The target is an archaeal homolog of the translation factor SUI1, from a Candidatus Bathyarchaeota archaeon. Its site is largely helical, with hydrophobic side chains set among acidic, basic and polar ones.

Target sequence: MAGEEDLTFEDELRHLDRESSHVTVRLALRRFGRPMTLIEVHGVPKNDPSLDKMAHLMKQNLATGGTVKDGVIELQGDFRQRLKPLLVKLGFTDERIEILD

Starting binder, a nanobody: EVQLVESGGGLVQPGGSLRLSCAASGRISNTLLMGWYRQAPGKGRELVAGIRVFLGRTGYADSVKGRFTISRDNAKNTLYLQMNSLRPEDTAVYYCAFPVLFVTPGSVTTKTYWGQGTLVTVSS

The two are predicted to dock like this:
Amino acid sequence: MAGEEDLTFEDELRHLDRESSHVTVRLALRRFGRPMTLIEVHGVPKNDPSLDKMAHLMKQNLATGGTVKDGVIELQGDFRQRLKPLLVKLGFTDERIEILD
Amino acid sequence: EVQLVESGGGLVQPGGSLRLSCAASGRISNTLLMGWYRQAPGKGRELVAGIRVFLGRTGYADSVKGRFTISRDNAKNTLYLQMNSLRPEDTAVYYCAFPVLFVTPGSVTTKTYWGQGTLVTVSS
């Protein structure tokens, strides 16, 4: 079992992403005080197709709507406390995920 | 369901080159990492090269750095491994693998799909 998984190489790939990819998650308020969660992946071009894929997965996992606008993922609702498990599955480390107020 | 088919293996002399292909069928839109593994006779399976779908980063085992190059063609759902300067110790069955993410409300799980393997023999 252990020898067949070769977790060291996969860990090195995750470490490389950890060292170069930061994610900020913050709240914005829309009209009537409705919350919106904004997710920014630093070091990624605004039009990177991975952003659309990430937004799609987030909308499915969190059962909400949202879009990508100017390189920022926008989700309807306040998901600051619920996004970490999905972000970790996408290859980001807890230390590189910054949840703002 | 995802099916992976490797091709491009064969017999080659030391110093030669081969290009392996891995064709994927089915829905692979949520894969996290695409990789090539190999298993030599009497040894365990080892990860040789990987490419992360998000952010496009690649990594290589030390034993193949500078000689092997992983790449993908998203339009054709195909993963490649260009193997140059082959050595007898590269002899192995090579497999491609795609860990696929399954996401539903409140749940995130992963299942890894494997190909059948393609034999590479490096010998005089």

Every structure and outcome here comes from computed predictions, with no affinity measured. Numbering runs sequentially along each chain, without an antibody scheme, and mutations are always the binder's. Each variant is compared with the working design, the best so far, which at first is the starting nanobody.

## R52H

Is the R52H variant predicted to bind worse than the working design? No, it is about equivalent, so R52 stays. This CDR2 arginine forms a salt bridge with target D17 but lies near the like-charged R14. Histidine instead hydrogen-bonds to the target's L90 backbone and rests against G91, plausibly an even trade.

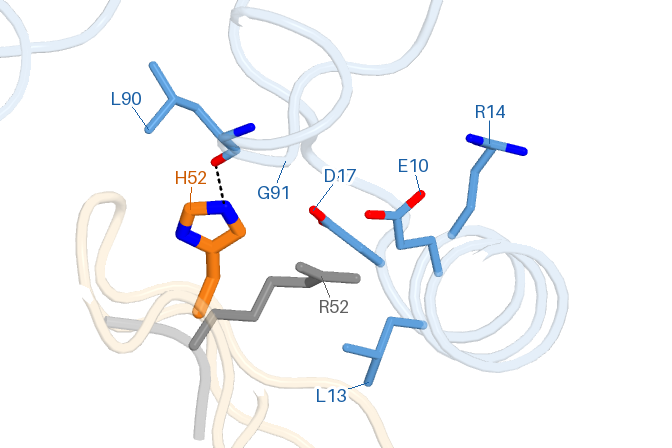
R52H is shown with the old side chain gray, the new one orange, and target residues including R14, D17, L90 and G91 blue. Each close-up shows one of several predicted models, with close polar atoms joined by dashes; a bond that most other predictions lack is treated as absent in the text.

## G59D and L101T

Would adopting G59D and L101T improve predicted binding? No, it is a setback. In CDR2, G59 has no lasting contact, whereas aspartate meets target L16 and D17, putting two negative charges together. In CDR3, threonine gives up leucine's packing against target K89 and only grazes E10. Either change could be responsible, and neither is kept.

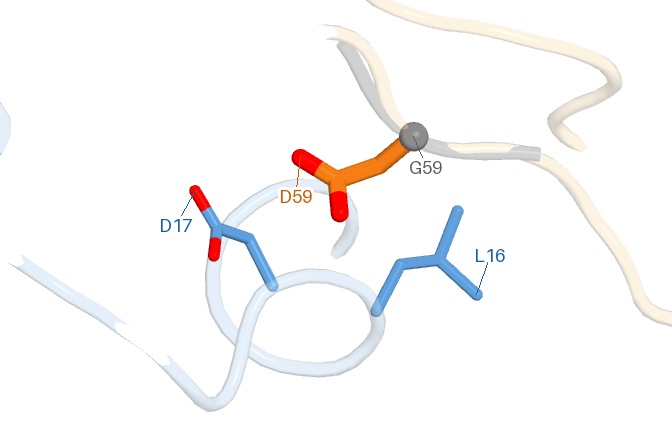
G59D appears beside target L16 and D17, with the old binder laid onto the new pose.

## S29P and L101F

Are S29P and L101F together positive, negative or null for predicted affinity? Negative, most likely, and both are dropped. Proline in CDR1 loses serine's faint touch on target K53. Phenylalanine merely brushes target E10 and K89, while binder V108 leaves target L86. Looser packing on K89 is again a possible cause, though the proline may contribute.

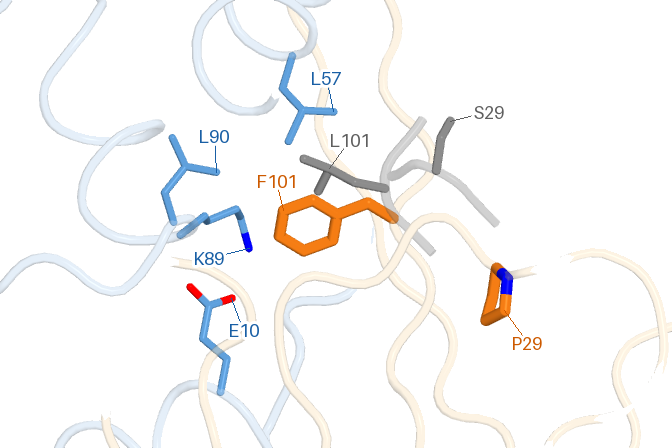
L101F and S29P are shown with target E10, L57, K89 and L90.

## V103Q

Is V103Q expected to bind worse than the working design? Yes, far worse, so valine stays. From CDR3, it nestles against target L57, Q60 and N61, but with glutamine the binder cannot be placed reliably. A longer, polar side chain probably suits this spot poorly, since burying an amide is costly without hydrogen-bond partners.

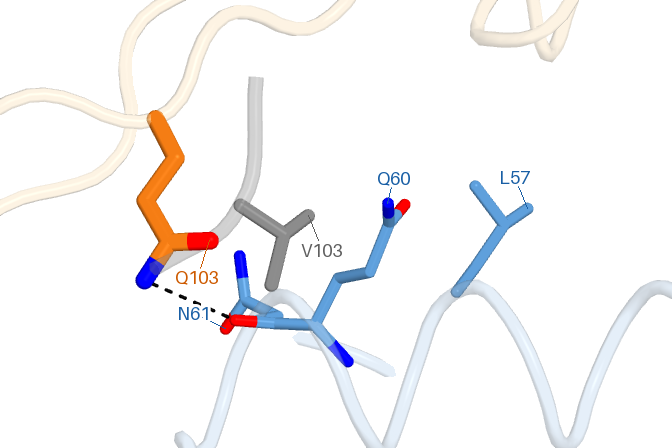
V103Q is shown with target L57, Q60 and N61.

## L32E and V103Q

Would switching to L32E with V103Q improve modelled binding? No, it is a large setback, and both are discarded. CDR1's L32 normally lies against target L90, and binder V103 against target L57, Q60 and N61. Making both polar leaves no trustworthy pose. Because V103Q does this alone, the effect of L32E remains unknown.

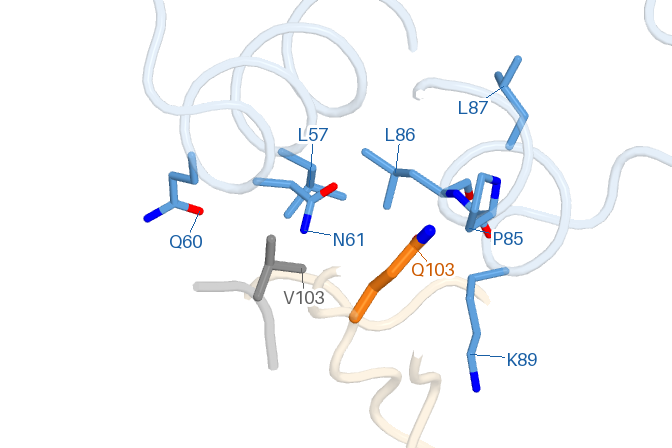
V103Q, laid onto the earlier design's pose, appears with target residues including L57, Q60 and N61.

## L32I and F54M

How do L32I and F54M rate for predicted affinity? Positive, most likely, and both enter the working design. Isoleucine preserves the contact with target L90. In CDR2, methionine keeps phenylalanine's contacts with the target's S50, K53 and M54 but lets go of L57 and L90. A flexible chain may settle here more easily than a rigid ring, but the contacts do not explain the gain, and neither mutation is tested alone.

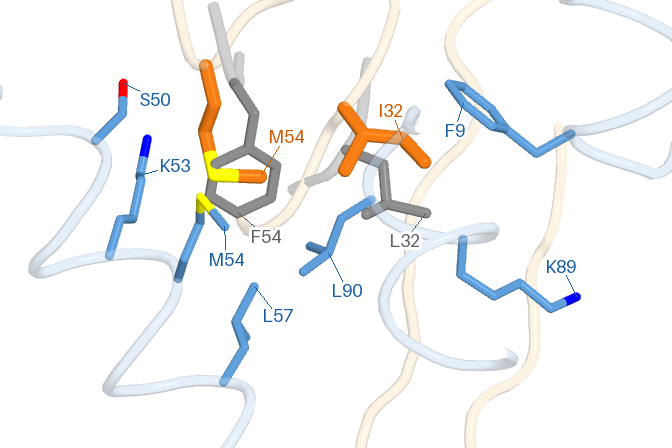
F54M and L32I are shown with target residues including S50, K53, M54, L57 and L90.

## T58A and P105A

Do T58A and P105A weaken predicted binding? No, it is about the same, and the working design stands. Neither threonine nor alanine at CDR2 position 58 holds a steady contact. In CDR3, alanine skims target Q60, N61 and A63 just as proline does, suggesting that the ring is dispensable here.

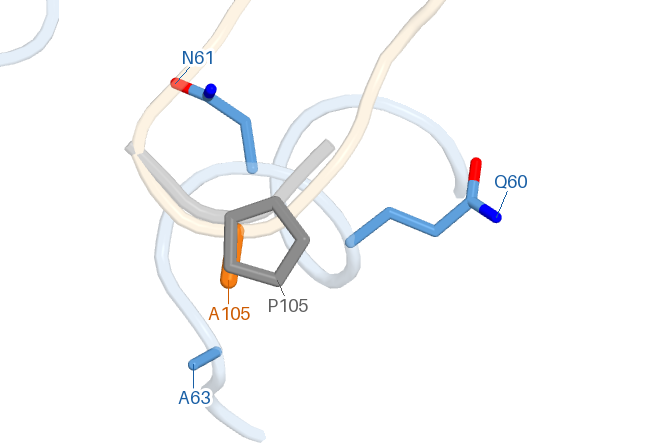
P105A is shown beside target Q60, N61 and A63.

## N30D and S107G

Would taking on N30D and S107G give a better predicted binder? No, a far worse one, with no dependable pose, so neither is kept. Beforehand, CDR1's N30 grazes target L57, and CDR3's S107 hydrogen-bonds through its backbone to target N61. Glycine could loosen the loop, or aspartate could put a charge too near a hydrophobic patch, but this pair cannot separate the two.

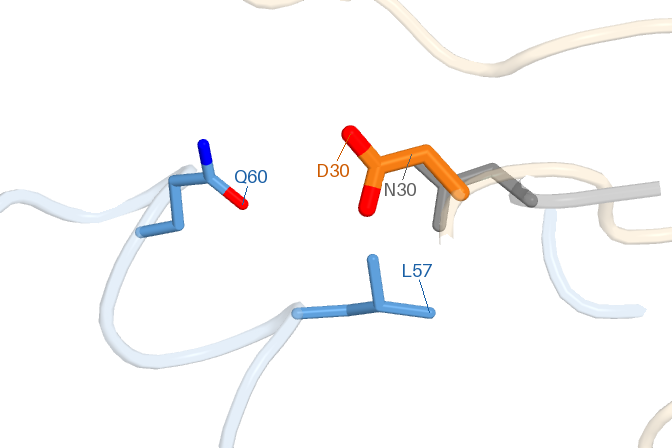
N30D is shown with target L57 and Q60.

## T112E

Is T112E positive, negative or null for computed affinity? Null, most likely, so T112 remains. This CDR3 position exchanges a backbone hydrogen bond to target D6 for packing against F9. Elsewhere, binder I32 and M54 lose contact with target L90 and S50, respectively. The gain and losses appear to balance.

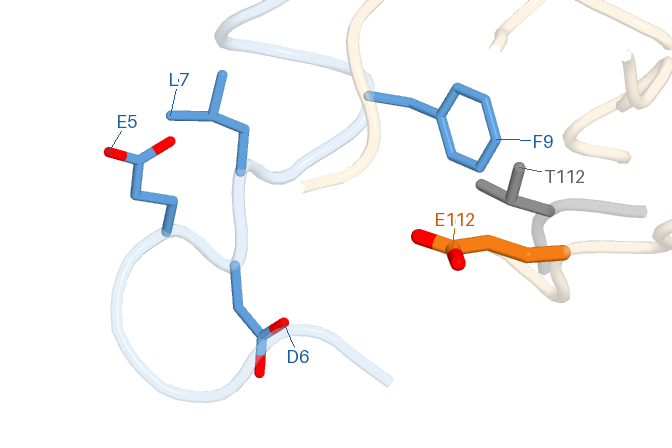
T112E is shown with target E5, D6, L7 and F9.

## V103I and T110I

Is the variant with V103I and T110I predicted to bind less well? Yes, it is worse, and both CDR3 mutations are dropped. I103 meets target L57, Q60 and N61 as valine does. I110 still brushes target D6 but loses threonine's light touch on K89, which gains a hydrogen bond from the binder's V108 backbone. These contacts leave the decline unexplained, though crowding at 103 or exposed hydrophobic surface at 110 is possible.

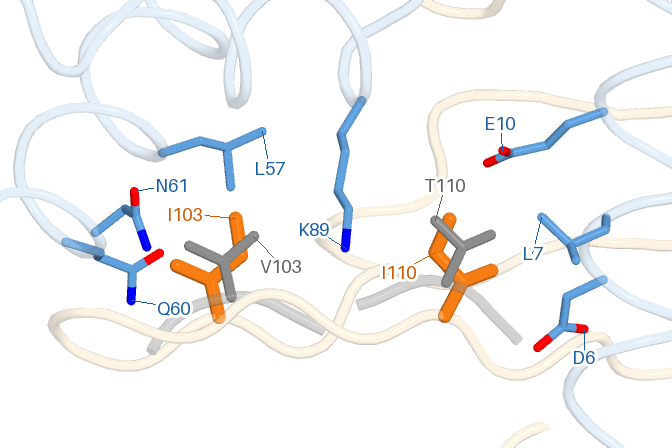
V103I and T110I appear with target residues including D6, L57, Q60, N61 and K89.

## L55R and S107D

Would swapping in L55R and S107D improve expected binding? No, it is a setback, and neither stays. CDR2's L55 packs against target V44, S50 and F92, with a backbone hydrogen bond to S50. Arginine retains only V44, adding a salt bridge to target E19 and a hydrogen bond to S21. D107 preserves the backbone bond to target N61. The polar gains may not repay the lost packing, although aspartate could carry its own cost.

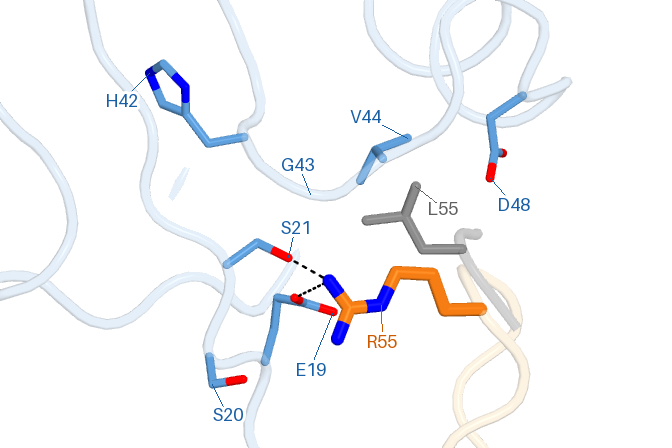
L55R is shown with target residues including E19, S21 and V44.

## V103Q and G106R

Where do V103Q and G106R leave predicted affinity? Much lower, most likely, and both are rejected. In the working design, V103 packs on target L57, Q60 and N61, while G106 bonds backbone to backbone with N61. The variant has no reliable pose. Arginine might distort the loop, but V103Q alone suffices for a loss this large.

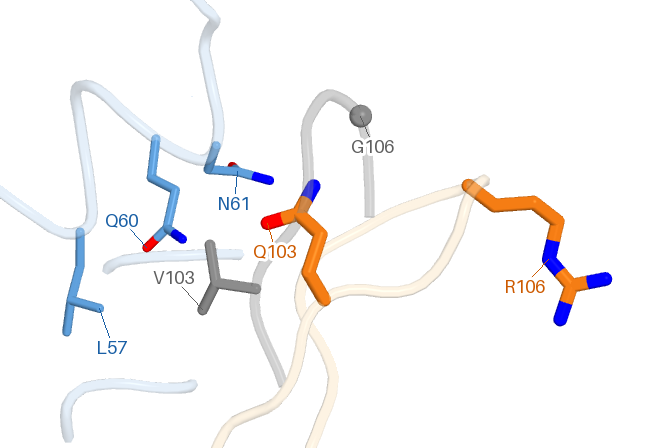
V103Q and G106R, laid onto the earlier design's pose, appear with target L57, Q60 and N61.

## V108L and K111R

Do V108L and K111R make modelled binding worse? No, it is roughly equivalent, and the working design is unchanged. In CDR3, leucine keeps valine's contacts with target N61, L86 and K89 and also reaches P85. Arginine loses lysine's glancing contacts with target E4 and D6. There seems to be room for a larger side chain at 108, without a net benefit in this pairing.

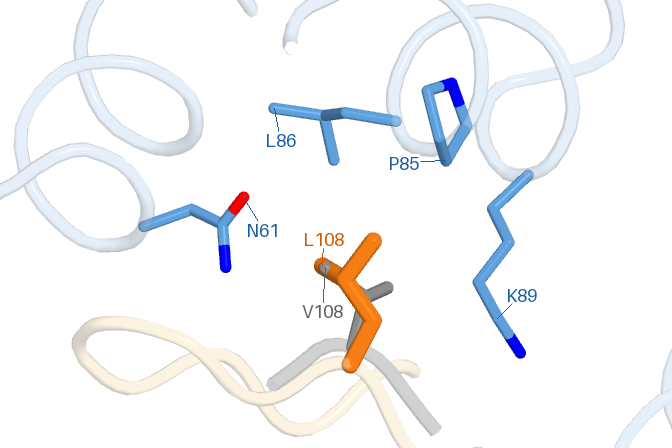
V108L is shown with target N61, P85, L86 and K89.

## P99E

Would adopting P99E improve predicted binding? Yes, greatly, and it joins the working design. Proline at this CDR3 position has no steady contact, whereas glutamate lies against target F9, and the pose shifts. Binder R52 gains a salt bridge to target E10, though it also nears R14, and binder S29 gains a backbone hydrogen bond to target K53. Some contacts lapse, including those of binder I32 with target L90 and binder V108 with target N61. Since E99 makes no salt bridge itself, the benefit may come from releasing proline's backbone constraint and letting the binder reseat.

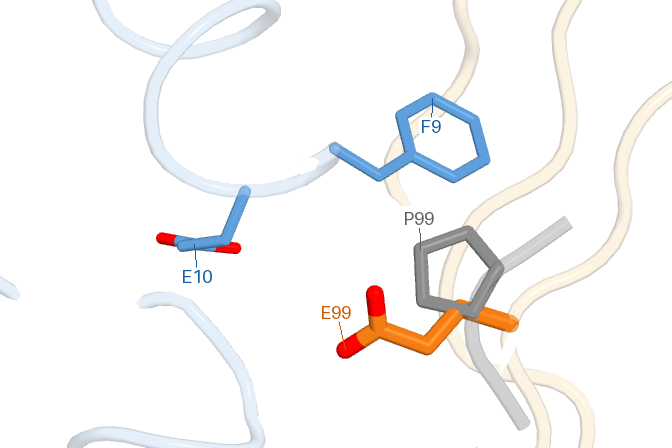
P99E is shown beside target F9 and E10.

## L55K and R57N

Are L55K and R57N positive, negative or null for expected affinity? Negative, most likely, so both are left behind. Lysine forms a salt bridge with target E19 and still touches F92, but abandons V44, S50 and the target's M54. Nearby in CDR2, asparagine replaces arginine's salt bridge to target D17 with hydrogen bonds to D17 and E19. As with L55R, charge seems a poor substitute for leucine's packing, though neither mutation at 55 is isolated.

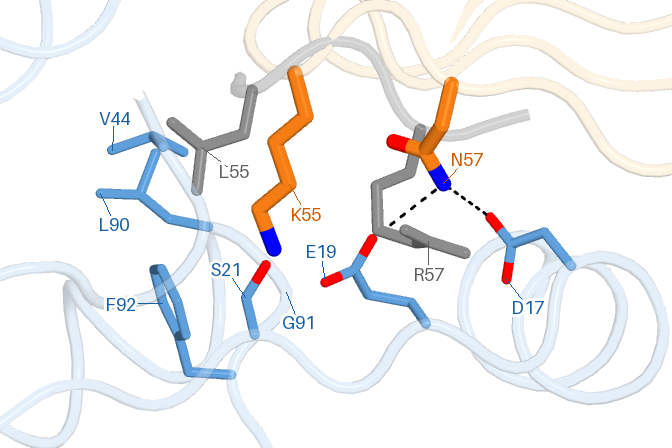
L55K and R57N appear with target residues including D17, E19, V44 and F92.

## V108L and T110D

Is the variant with V108L and T110D predicted to bind worse? No, it is better, and both are carried forward. Leucine keeps target L86, gains N61 and P85, and releases K89. At binder position 110, simple packing against that lysine becomes a salt bridge. The earlier even result with V108L makes this charge pair an appealing explanation, but the background and partner mutation differ, so the credit stays shared.

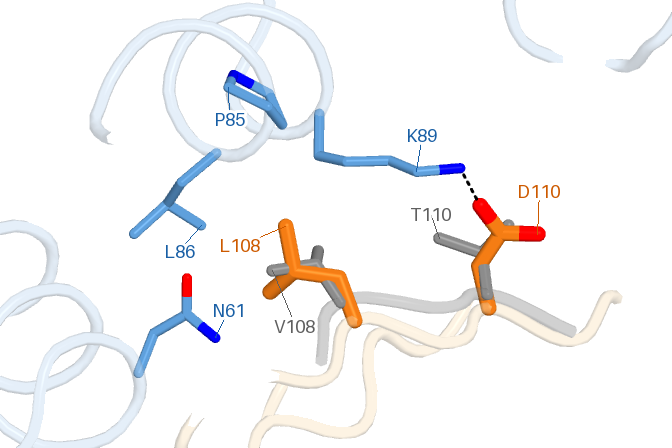
V108L and T110D are shown with target N61, P85, L86 and K89.

## T58D

Would adding T58D improve computed binding? No, it is a setback, and threonine stays. T58 lightly touches target D17, while aspartate holds no steady contact. The salt bridge to D17 passes from binder R57 to R52, and binder L55 loses its packing on target V44 and S50. Since alanine is tolerated here alongside P105A, a negative charge near D17 may be what unsettles CDR2.

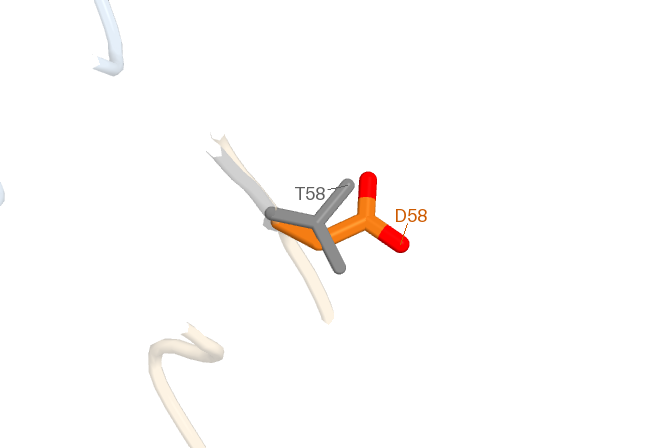
T58D is shown with no target residue close enough to be drawn.

## What the predictions favor

The best design carries L32I, F54M, P99E, V108L and T110D. It has a confidently modelled interface and is predicted to bind far better than the starting nanobody.

Final sequence: EVQLVESGGGLVQPGGSLRLSCAASGRISNTILMGWYRQAPGKGRELVAGIRVMLGRTGYADSVKGRFTISRDNAKNTLYLQMNSLRPEDTAVYYCAFEVLFVTPGSLTDKTYWGQGTLVTVSS

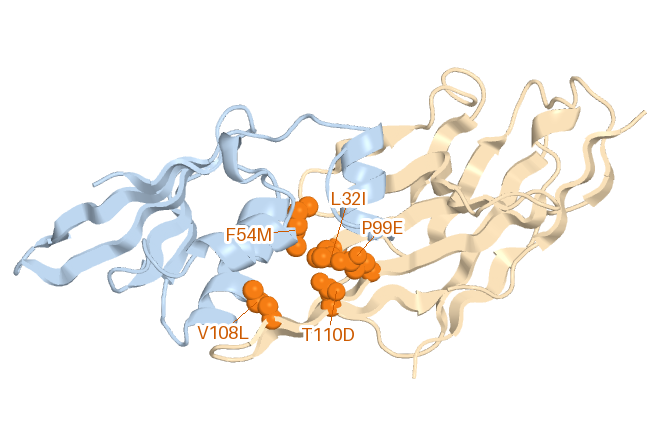
The whole final complex shows the target in pale blue and the binder in pale orange, with side chains that differ from the start as orange spheres.

The predictions favor a CDR3 with a compact hydrophobic valine at 103 against target L57, Q60 and N61, followed by backbone hydrogen bonds from binder 104, 106 and 107 to N61. They favor leucine at 108 against target P85 and L86, paired with aspartate at 110 facing target K89. Glutamate in place of proline at 99 gives the largest step, joining binder L33, A97 and framework residues Y37 and L47 around target F9.

In CDR2, the favored arrangement puts methionine at 54 against target K53, M54 and L90, and leucine at 55 against target V44 and F92. Arginine at 57 pairs with target D17 and E19, and arginine at 52 with target E10, although histidine serves about as well at 52 in the starting design.

The predictions argue most clearly against glutamine at 103, and also against aspartate at 58. With less certainty, because the mutations come in pairs, they discourage a positive charge at 55, aspartate at 59, threonine or phenylalanine at 101, and N30D combined with S107G.